Computed lessons from an antibody Fv against primosomal replication protein N

The target is primosomal replication protein N from Betaproteobacteria, possibly a single domain of it: MNHFTLTAILVSKDAIRFTPAGIPVMHCQLEHSGQANEVGVARKIQMSVEAIAIGPIQKDLEQMDLGAQAVFEGFLAPKTLRNQRLVFHITHIQLKN
The starting antibody Fv, with each chain numbered sequentially from its first residue: VH: EVKLVESGGGLVQPGGSLKLSCATSGFTFSDYLMYWVRQNSEKRLEWVAFIRSDDEMTFYADIVKGRFTISRDNAKNTLYLQMSRLKSEDTAMYYCTRLQMDGKGPLGGKNRLADWGQGTLVTVSA VL: DIQMTQTTSSLSASLGDRVTISCRASQDIDDELNWYQQKPDGTVKLLIFYTDELESGVPSRFSGSGSGTDYSLTISNLEQEDIATYFCQQFLYISATFGGGTKLEIL

Structure prediction before any mutation:
């Protein structure tokens, strides 16, 4: 199972691109600020997350305004077969009011 | 085994039209995504157009958008490029190419133009 | 778009030599870098894809390397048939872009 949920703000998004197979791709940067309980202690976490939307979900990302907050669902994968830097692959976006 | 043969090139005046064909054999044409790539007079290679296997989606380089139409006839195993409102900068050798990817679903991967035809020359001159 | 630069437009070398041709991308291309050989008659063949994988039927004296934005093609033990122009190409996105080519001549 490789499934993650992250509440974050959309900080930036790149122009739409297409894979060589004609699939829409949009890179973006998410910012998370929250707390987690670890060993009975609340820890403040603030981080920037590199993310990507591939296929139909790209339209949902394109329609988001910068600065909007949402719950992002997806999975983690290496950037490439030979680069282990993680990228968050967005599969679902739930806007927050 | 894989064979791509372009035809239909020639000399045309600016503003004219020309239709290129690429006859294919040695593979199941309807399964493969296809590109047109050209080599201009400065010997630079440029992608021109791309078509998916079922003719539902087409993509064009900005410099030809609105003027060129890529199409395919899967029953005839043939790829086409309809060129209109030709300009001198469209002068090039036009290659038919077959896209290969490792089968990693819709994302592709290890993308390459594995097979190339011999090319057909288009000359646009006043 | 992603710019591909081959700063060396021509090279001269002797039979049996080892040559290296460089290619630089304007941004990270995730190892999606291919090398093509164009013979003097205009015939184009794929040599190497995904940075360092040899296409079927390509002699092992051809090899590729690189990552990120910097890539290279190495030809060991040059043979007469290696007279050609070599193009790099990024294929991360649908808008494939090619380097300007490096023409190899054998003295």
């Amino acid at each position: 199972m490789n499934h993650f949920t992250l509440t974050a703000i959309l900080v930036s998004k790149d122009a739409i691109r297409f894979t060589p197979a004609g699939i829409p791709v949009m890179h973006c940067q998410l910012e998370h600020s929250g707390q987690a309980n670890e060993v009975g202690v609340a820890r403040k976490i603030q981080m920037s997350v590199e993310a990507i939307a591939i296929g139909p979900i790209q339209k949902d990302l394109e329609q988001m305004d910068l600065g909007a907050q949402a719950v992002f669902e997806g999975f983690l994968a290496p950037k490439t077969l030979r680069n282990q830097r993680l990228v968050f692959h967005i599969t679902h976006i739930q806007l927050k009011n | 085994e894989v064979k791509l043969v372009e035809s239909g090139g020639g000399l045309v005046q600016p503003g004219g039209s020309l239709k290129l064909s690429c006859a294919t054999s040695g593979f199941t044409f309807s399964d493969y995504l296809m590109y047109w790539v050209r080599q201009n007079s400065e010997k630079r290679l440029e992608w021109v157009a791309f078509i998916r296997s079922d003719d539902e989606m087409t993509f064009y380089a900005d410099i030809v958008k609105g003027r060129f139409t890529i199409s395919r006839d899967n029953a005839k195993n043939t790829l086409y490029l309809q060129m209109s409102r030709l300009k001198s900068e469209d002068t090039a050798m036009y290659y038919c190419t077959r896209l290969q990817m490792d089968g990693k679903g819709p994302l592709g991967g290890k993308n390459r133009l594995a097979d190339w035809g011999q090319g057909t020359l288009v000359t646009v001159s006043a | 778009d992603i710019q591909m630069t081959q700063t060396t437009s021509s090279l001269s070398a002797s039979l049996g030599d080892r040559v290296t041709i460089s290619c630089r991308a304007s941004q990270d291309i995730d190892d999606e870098l291919n090398w093509y050989q164009q013979k003097p008659d205009g015939t184009v063949k794929l040599l190497i894809f995904y940075t360092d994988e040899l296409e079927s039927g390509v002699p092992s004296r051809f090899s590729g390397s690189g990552s990120g934005t910097d890539y290279s093609l190495t030809i060991s033990n040059l043979e007469q048939e290696d007279i050609a122009t070599y193009f790099c190409q990024q294929f991360l996105y649908i808008s494939a872009t090619f380097g300007g080519g490096t023409k190899l001549e054998i003295l």
Everything below, structures and outcomes alike, was computed rather than measured: binding was predicted from a model's own scoring of the interface, and whether any of these designs really binds is unknown.

The first variant combined heavy-chain F59W with light-chain Y50F. Phe59, in CDR-H2, lay against target Phe18 and Gly22; Tyr50, in CDR-L2, rested on target Leu81. Predicted binding was essentially unchanged, so the starting design remained the current lead. Trp59 kept only Gly22, while Phe50 touched Leu81 and Arg82 and gained a hydrogen bond from its backbone to Arg82. Both substitutions preserved a large aromatic ring, which may be why little changed.

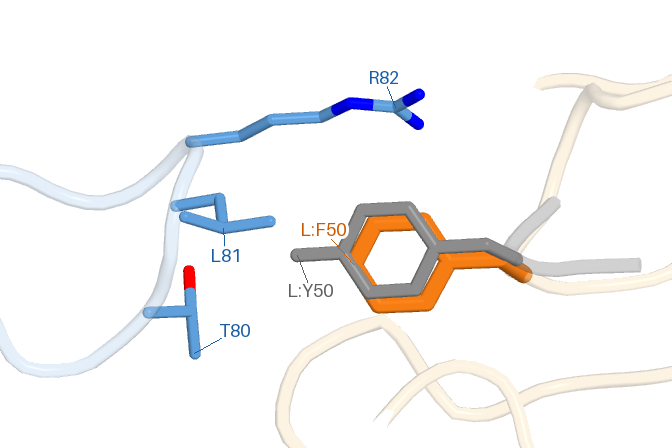
Close-up of light-chain Y50F near target Thr80, Leu81 and Arg82, with the old side chain in gray, the new one in orange and the target's residues in blue. The close-ups each come from a single predicted structure, whose polar contacts are dashed; the discussion ignores those that don't recur across predictions.

Next came heavy-chain R52S with light-chain I94V. Arg52, in CDR-H2, only grazed target Ala21, Gly22 and Ile23. Ile94, in CDR-L3, paired backbone to backbone with target Phe18 and also touched Pro20. Again the prediction hardly moved, and the lead stayed put. Ser52 made no steady contact, but little had been there to lose; Val94 kept both the backbone pairing and its contact with Phe18.

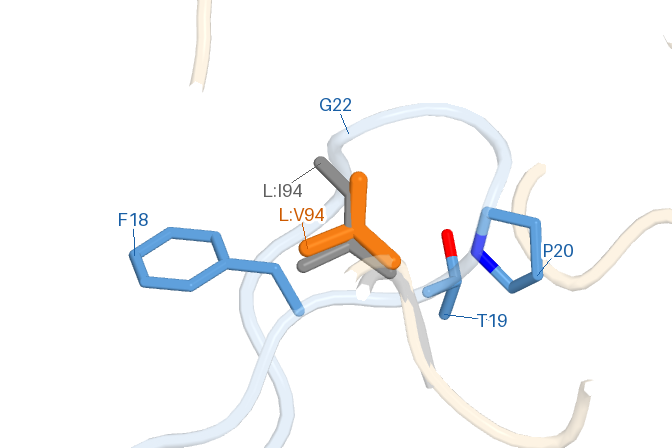
Close-up of light-chain I94V near target Phe18, Thr19, Pro20 and Gly22.

Heavy-chain L33S was then tried alone. Leu33, in CDR-H1, sat against target Ala21. Predicted binding improved, and this variant became the current lead. Ser33 itself made no steady contact. Elsewhere, heavy-chain Met57 now reached Gly22, Met101 reached Pro20 and Leu107 reached Val25, while Phe50, Phe59 and Leu99 each gave up a contact. The smaller side chain may have let its neighbors resettle, but the contacts alone do not explain the gain.

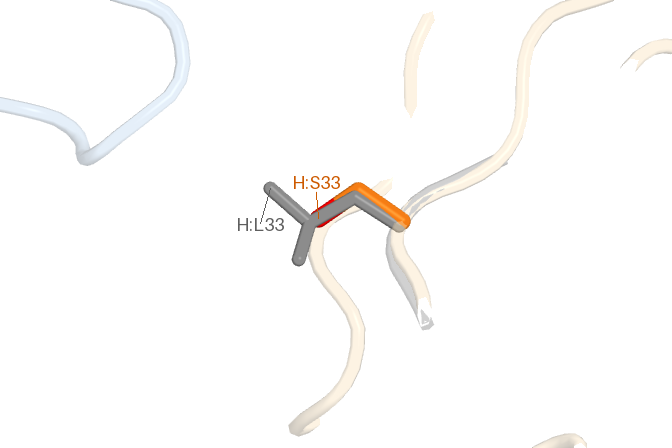
Close-up of heavy-chain L33S, with the old binder laid onto the new pose; no target residue is close enough to be drawn.

The following variant carried four substitutions: heavy-chain R52L and N111M, and light-chain D31S and Y50I. In the current lead, the Arg52 side chain hydrogen-bonded to the backbone of target Ala21, and Asn111, in CDR-H3, touched Pro20. Light-chain Asp31, in CDR-L1, hydrogen-bonded to Thr80, and Tyr50 held Leu81 and Arg82. Predicted binding fell sharply, and the lead was kept. The model gave no reliable placement, so there are no new contacts to read. Loss of the charged side chains at 52 and 31 may have contributed, but the four changes cannot be separated.

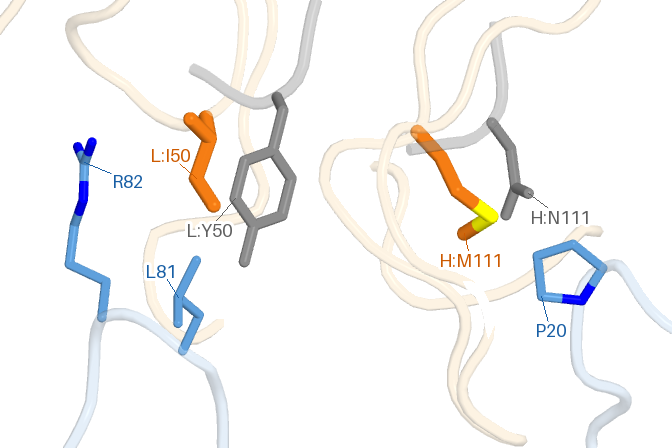
Close-up of light-chain Y50I and heavy-chain N111M near target Pro20, Leu81 and Arg82.

A single substitution followed, light-chain D30E. Asp30, in CDR-L1, lay against target Lys79 and Thr80. The variant was predicted to bind about as well as the current lead, which was retained. Glu30 kept Thr80 but not Lys79. The negative charge was conserved, which fits the small effect.

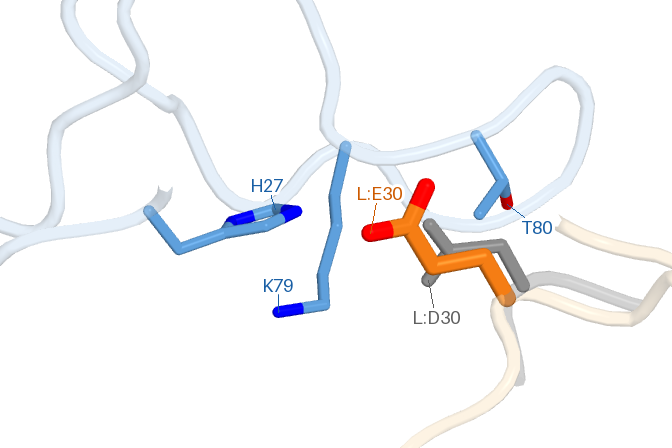
Close-up of light-chain D30E near target His27, Lys79 and Thr80.

Heavy-chain R52W replaced the arginine whose side chain hydrogen-bonded to the backbone of target Ala21. Predicted binding was reduced, and the lead did not change. Trp52 rested on Gly22 instead, and the hydrogen bond was gone. A bulky, mostly nonpolar ring probably did not make up for that polar contact.

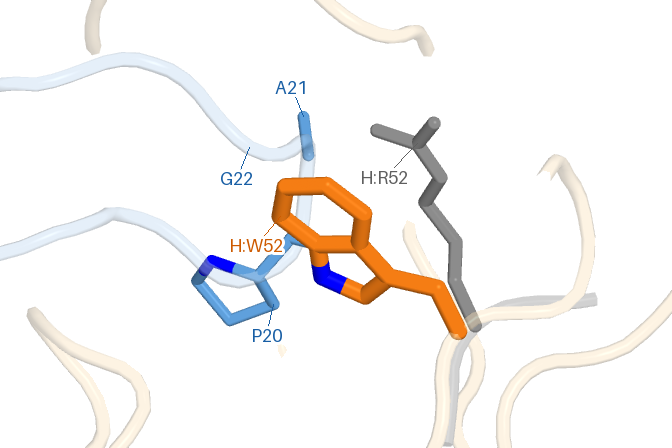
Close-up of heavy-chain R52W near target Pro20, Ala21 and Gly22.

Heavy-chain F50S and light-chain Y93P were tested together. Phe50, in CDR-H2, touched target Pro20. Tyr93, in CDR-L3, covered Arg17, Phe18 and Val25 and hydrogen-bonded to His27. This pair also lowered predicted binding, leaving the lead in place. Ser50 made no steady contact, Pro93 had only a marginal one, and the whole pose shifted. Losing two aromatic side chains is a likely cause, though the pair does not show which mattered more.

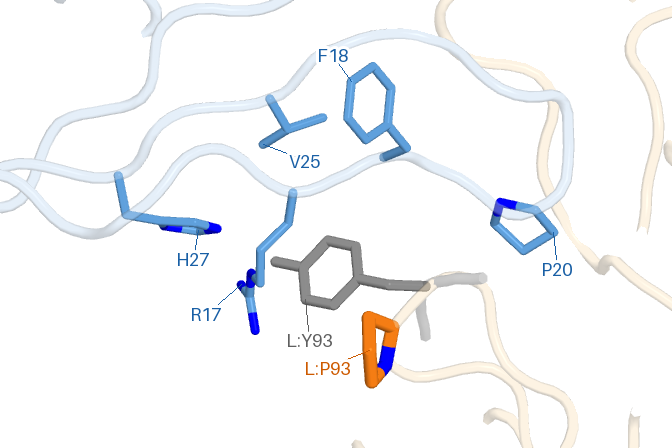
Close-up of light-chain Y93P near target Arg17, Phe18, Pro20, Val25 and His27.

Another pair was heavy-chain N111H and light-chain L92I. Asn111 touched target Pro20, and Leu92, in CDR-L3, just brushed it. No meaningful change was predicted, and the lead stood. His111 still touched Pro20, while Ile92 had only slight contact with Thr19 and Pro20. Leucine and isoleucine are alike in size and greasiness, so a small effect there is unsurprising.

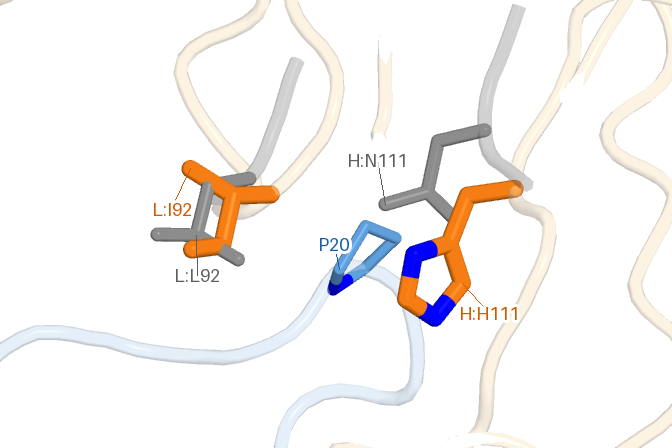
Close-up of heavy-chain N111H and light-chain L92I near target Pro20.

Four light-chain substitutions came next: Q27R, D30S, D31L and I94L. Gln27, in CDR-L1, skimmed target Arg17; Asp30 touched Lys79 and Thr80; Asp31 hydrogen-bonded to Thr80; and Ile94 paired with the Phe18 backbone while touching Phe18, Thr19 and Pro20. The result was a large drop in predicted binding, with no dependable pose, and the lead was unchanged. Charge offers one plausible reason, since two acids disappeared from a basic region and an arginine was added near Arg17, but the group cannot be untangled.

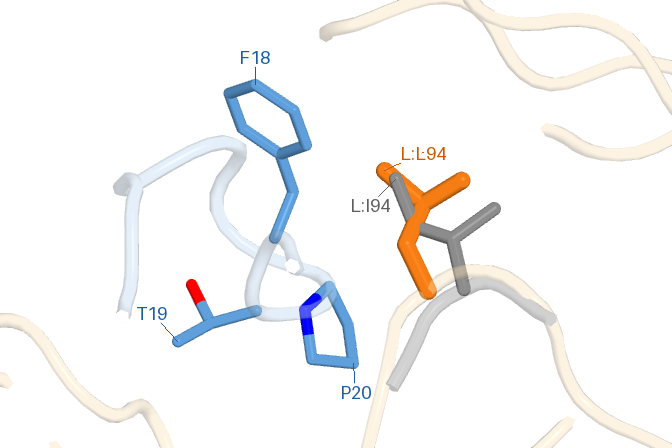
Close-up of light-chain I94L near target Phe18, Thr19 and Pro20.

Heavy-chain M101I and G108T, both in CDR-H3, were then combined. Met101 touched target Pro20; Gly108 had no steady contact. Predicted binding improved, and this variant took over as the current lead. Ile101 reached both Pro20 and Ala21, whereas Thr108 still touched nothing steadily. Light-chain Asp31 formed a salt bridge with Arg82, although heavy-chain Arg52 lost its bond to Ala21. The wider nonpolar contact at 101 may have helped, but neither substitution was tested alone.

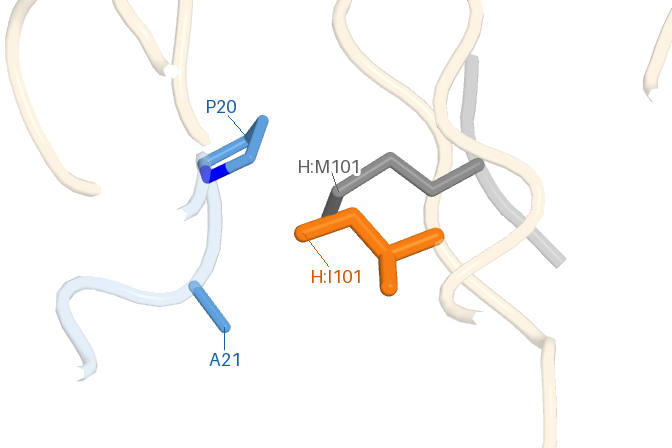
Close-up of heavy-chain M101I near target Pro20 and Ala21.

The next variant joined heavy-chain F59L and N111D to light-chain Y93N and I94R. Phe59 touched target Phe18, Asn111 touched Pro20, Tyr93 covered Arg17, Phe18 and Val25 with a hydrogen bond to His27, and Ile94 held Phe18, Thr19 and Pro20. Predicted binding was much worse, so the lead survived. Leu59 and Asp111 kept their contacts, and Arg94 kept its backbone pairing, but Asn93 retained only Arg17. The lost aromatic ring at 93 is a reasonable suspect, not an isolated cause.

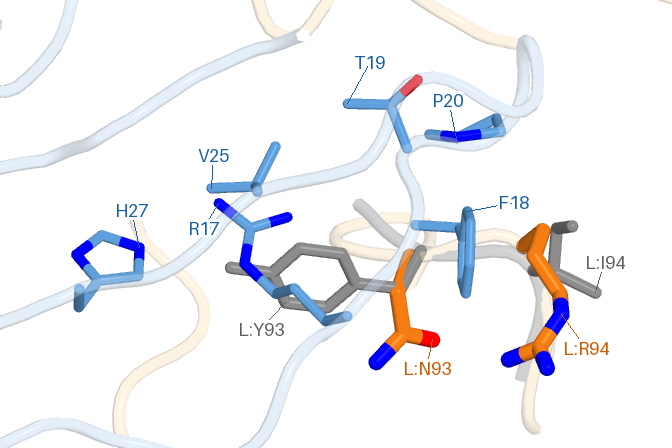
Close-up of light-chain Y93N and I94R near target Arg17, Phe18, Thr19, Pro20, Val25 and His27.

Heavy-chain L107N was paired with light-chain L92F. Leu107, in CDR-H3, lay against target Val25 and Ile54, while Leu92 merely brushed Thr19 and Pro20. This combination, too, was predicted to bind far less well, and the lead was kept. Asn107 held only Ile54; Phe92 moved onto Arg17, with a hydrogen bond from its backbone. A polar side chain probably suits the greasy surface near 107 poorly, though L92F may share the blame.

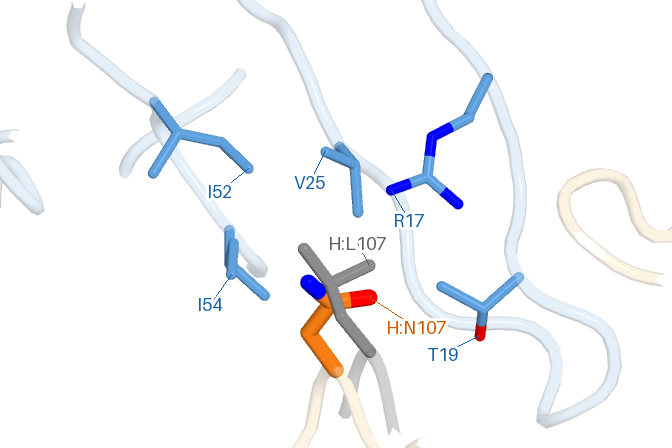
Close-up of heavy-chain L107N near target Arg17, Thr19, Val25, Ile52 and Ile54.

Heavy-chain M57R stood alone. Met57, in CDR-H2, touched target Gly22. Predicted binding declined, and the lead remained. Arg57 found no steady contact, and Phe59 lost Phe18, even though Arg52 regained its bond to the Ala21 backbone. Exchanging a nonpolar side chain for a charged one without a partner is a likely reason.

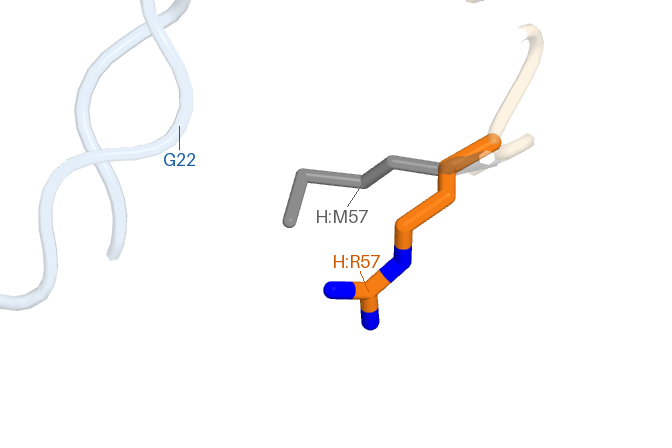
Close-up of heavy-chain M57R near target Gly22.

In the light chain, Y50R was combined with I94L. Tyr50 rested on target Leu81; Ile94 paired with the Phe18 backbone and touched Phe18, Thr19 and Pro20. The prediction was again for weaker binding, and the lead held. Leu94 kept every contact, but Arg50 scarcely met Leu81, and the salt bridge from light-chain Asp52 to Arg82 vanished. Placing an arginine near target Arg82 probably brought like charges together.

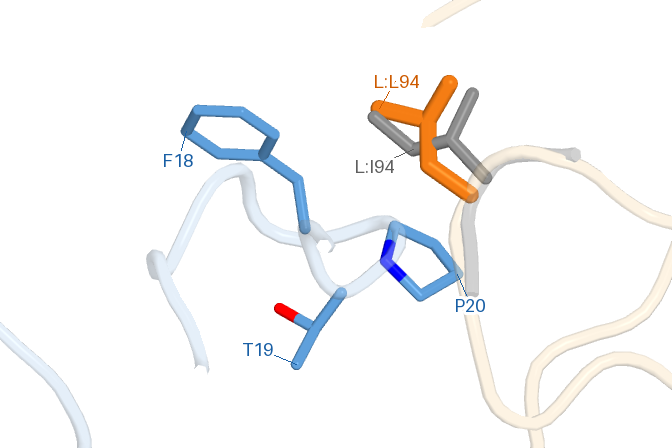
Close-up of light-chain I94L near target Phe18, Thr19 and Pro20.

Heavy-chain M57R returned, now with light-chain D30E. Met57 touched target Gly22, and Asp30 touched Thr80. Predicted binding was reduced, with no change of lead. Arg57 once more lacked a steady contact, while Glu30 reached Lys79 and Thr80. Light-chain Tyr93 lost Val25 and its bond to His27. Since M57R had lowered the prediction by itself, it probably accounts for much of this result.

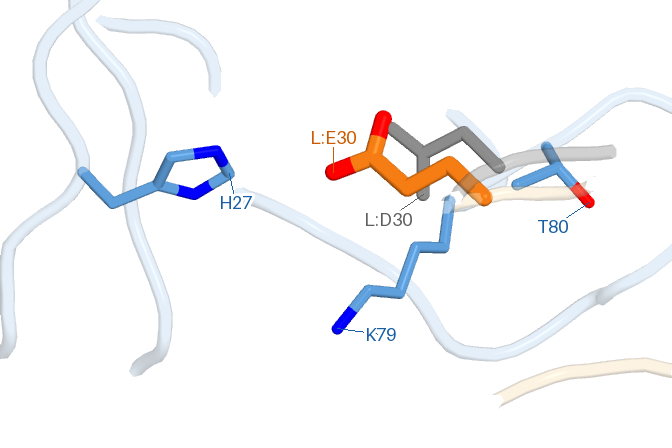
Close-up of light-chain D30E near target His27, Lys79 and Thr80.

A broader variant held heavy-chain F59Y and light-chain Q27A, T51I and I94L. Phe59 touched target Phe18, Gln27 skimmed Arg17, Thr51, in CDR-L2, skimmed Arg82, and Ile94 held Phe18, Thr19 and Pro20. Predicted binding was level with that of the current lead, which stayed. Tyr59 and Leu94 kept their contacts, Ala27 lost its faint one, and Ile51 changed little. Similar size and character at 59 and 94 fit that result.

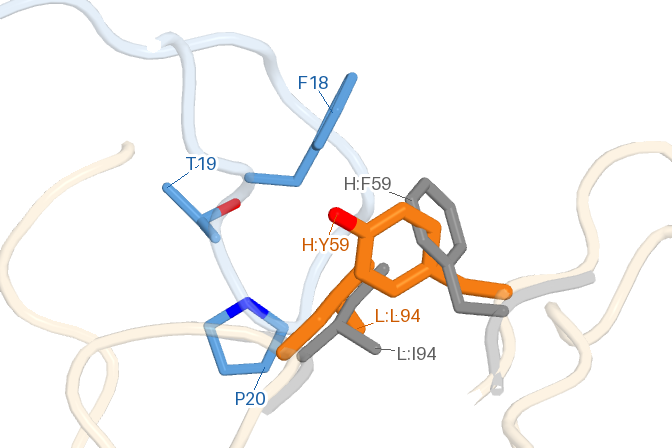
Close-up of light-chain I94L and heavy-chain F59Y near target Phe18, Thr19 and Pro20.

Light-chain I94V was next tested by itself. Ile94 paired with the backbone of target Phe18 and touched Phe18, Thr19 and Pro20. There was no real difference in predicted binding, and the lead was retained. Val94 kept the backbone pairing but lost the steady side-chain contacts, which suggests that the pairing matters more here than the extra bulk.

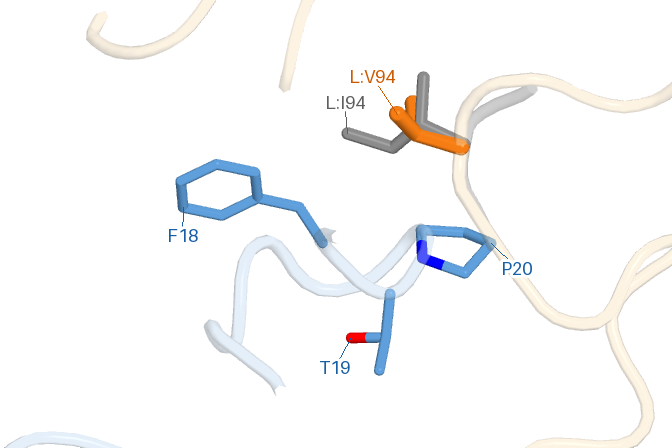
Close-up of light-chain I94V near target Phe18, Thr19 and Pro20.

Another light-chain variant brought together D31E, E32Q, F91L and I94V. Asp31 formed a salt bridge with target Arg82, Glu32 had no steady contact, Phe91, in CDR-L3, touched Pro20, and Ile94 held Phe18, Thr19 and Pro20. Predicted binding improved, making this the current lead. Glu31 hydrogen-bonded to Thr80, and light-chain Glu53 took up a salt bridge with Arg82. Leu91 kept Pro20, Val94 kept Phe18 and Pro20, and Gln32 touched nothing steadily. Keeping an acid at 31 fits the basic surroundings, but the gain cannot be assigned to any one change.

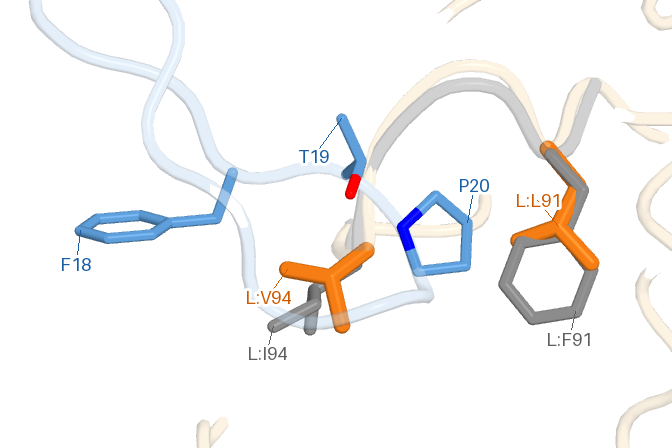
Close-up of light-chain I94V and F91L near target Phe18, Thr19 and Pro20.

That variant was the best of the run, with predicted binding far better than the starting design's and an interface modelled with moderate confidence. It carries heavy-chain L33S, M101I and G108T and light-chain D31E, E32Q, F91L and I94V: VH: EVKLVESGGGLVQPGGSLKLSCATSGFTFSDYSMYWVRQNSEKRLEWVAFIRSDDEMTFYADIVKGRFTISRDNAKNTLYLQMSRLKSEDTAMYYCTRLQIDGKGPLTGKNRLADWGQGTLVTVSA VL: DIQMTQTTSSLSASLGDRVTISCRASQDIDEQLNWYQQKPDGTVKLLIFYTDELESGVPSRFSGSGSGTDYSLTISNLEQEDIATYFCQQLLYVSATFGGGTKLEIL

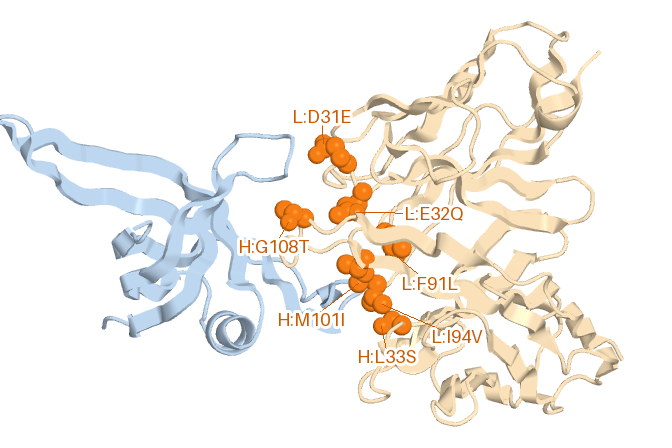
The whole final complex, with the target in pale blue, the binder in pale orange and the side chains that differ from the start as orange spheres.

Taken together, the predictions favor a binder that offers this target a nonpolar heavy-chain surface and an acidic light-chain edge. In the heavy chain, Met57 meets target Gly22 and is best left uncharged: arginine lowered the prediction both alone and in company. Position 59 accepts Phe, Tyr or Trp beside Phe18 and Gly22. Ile101 suits Pro20 and Ala21, and Leu107 suits Val25, Ile52 and Ile54; asparagine at 107 appeared only in a much weaker pair. Serine at 33 helped on its own, for reasons the contacts leave open. At 52, tryptophan was unfavorable, whereas serine was tolerated where the arginine had made little contact.

In the light chain, Tyr93 spans Arg17, Phe18 and His27, and both variants that replaced it were predicted to be weaker, though always alongside other changes. Position 94 needs a modest nonpolar residue that keeps the backbone pairing with Phe18; valine and leucine were both tolerated. At 50, an aromatic ring beside Leu81 looks preferable to isoleucine or arginine, again with the caution that each was tested in combination. Acids at 30, 31, 52 and 53 suit Lys79, Thr80 and Arg82. The predictions advise against adding positive charge near Arg17 or Arg82, stripping the acids from CDR-L1, or putting polar or charged side chains against the greasy patch.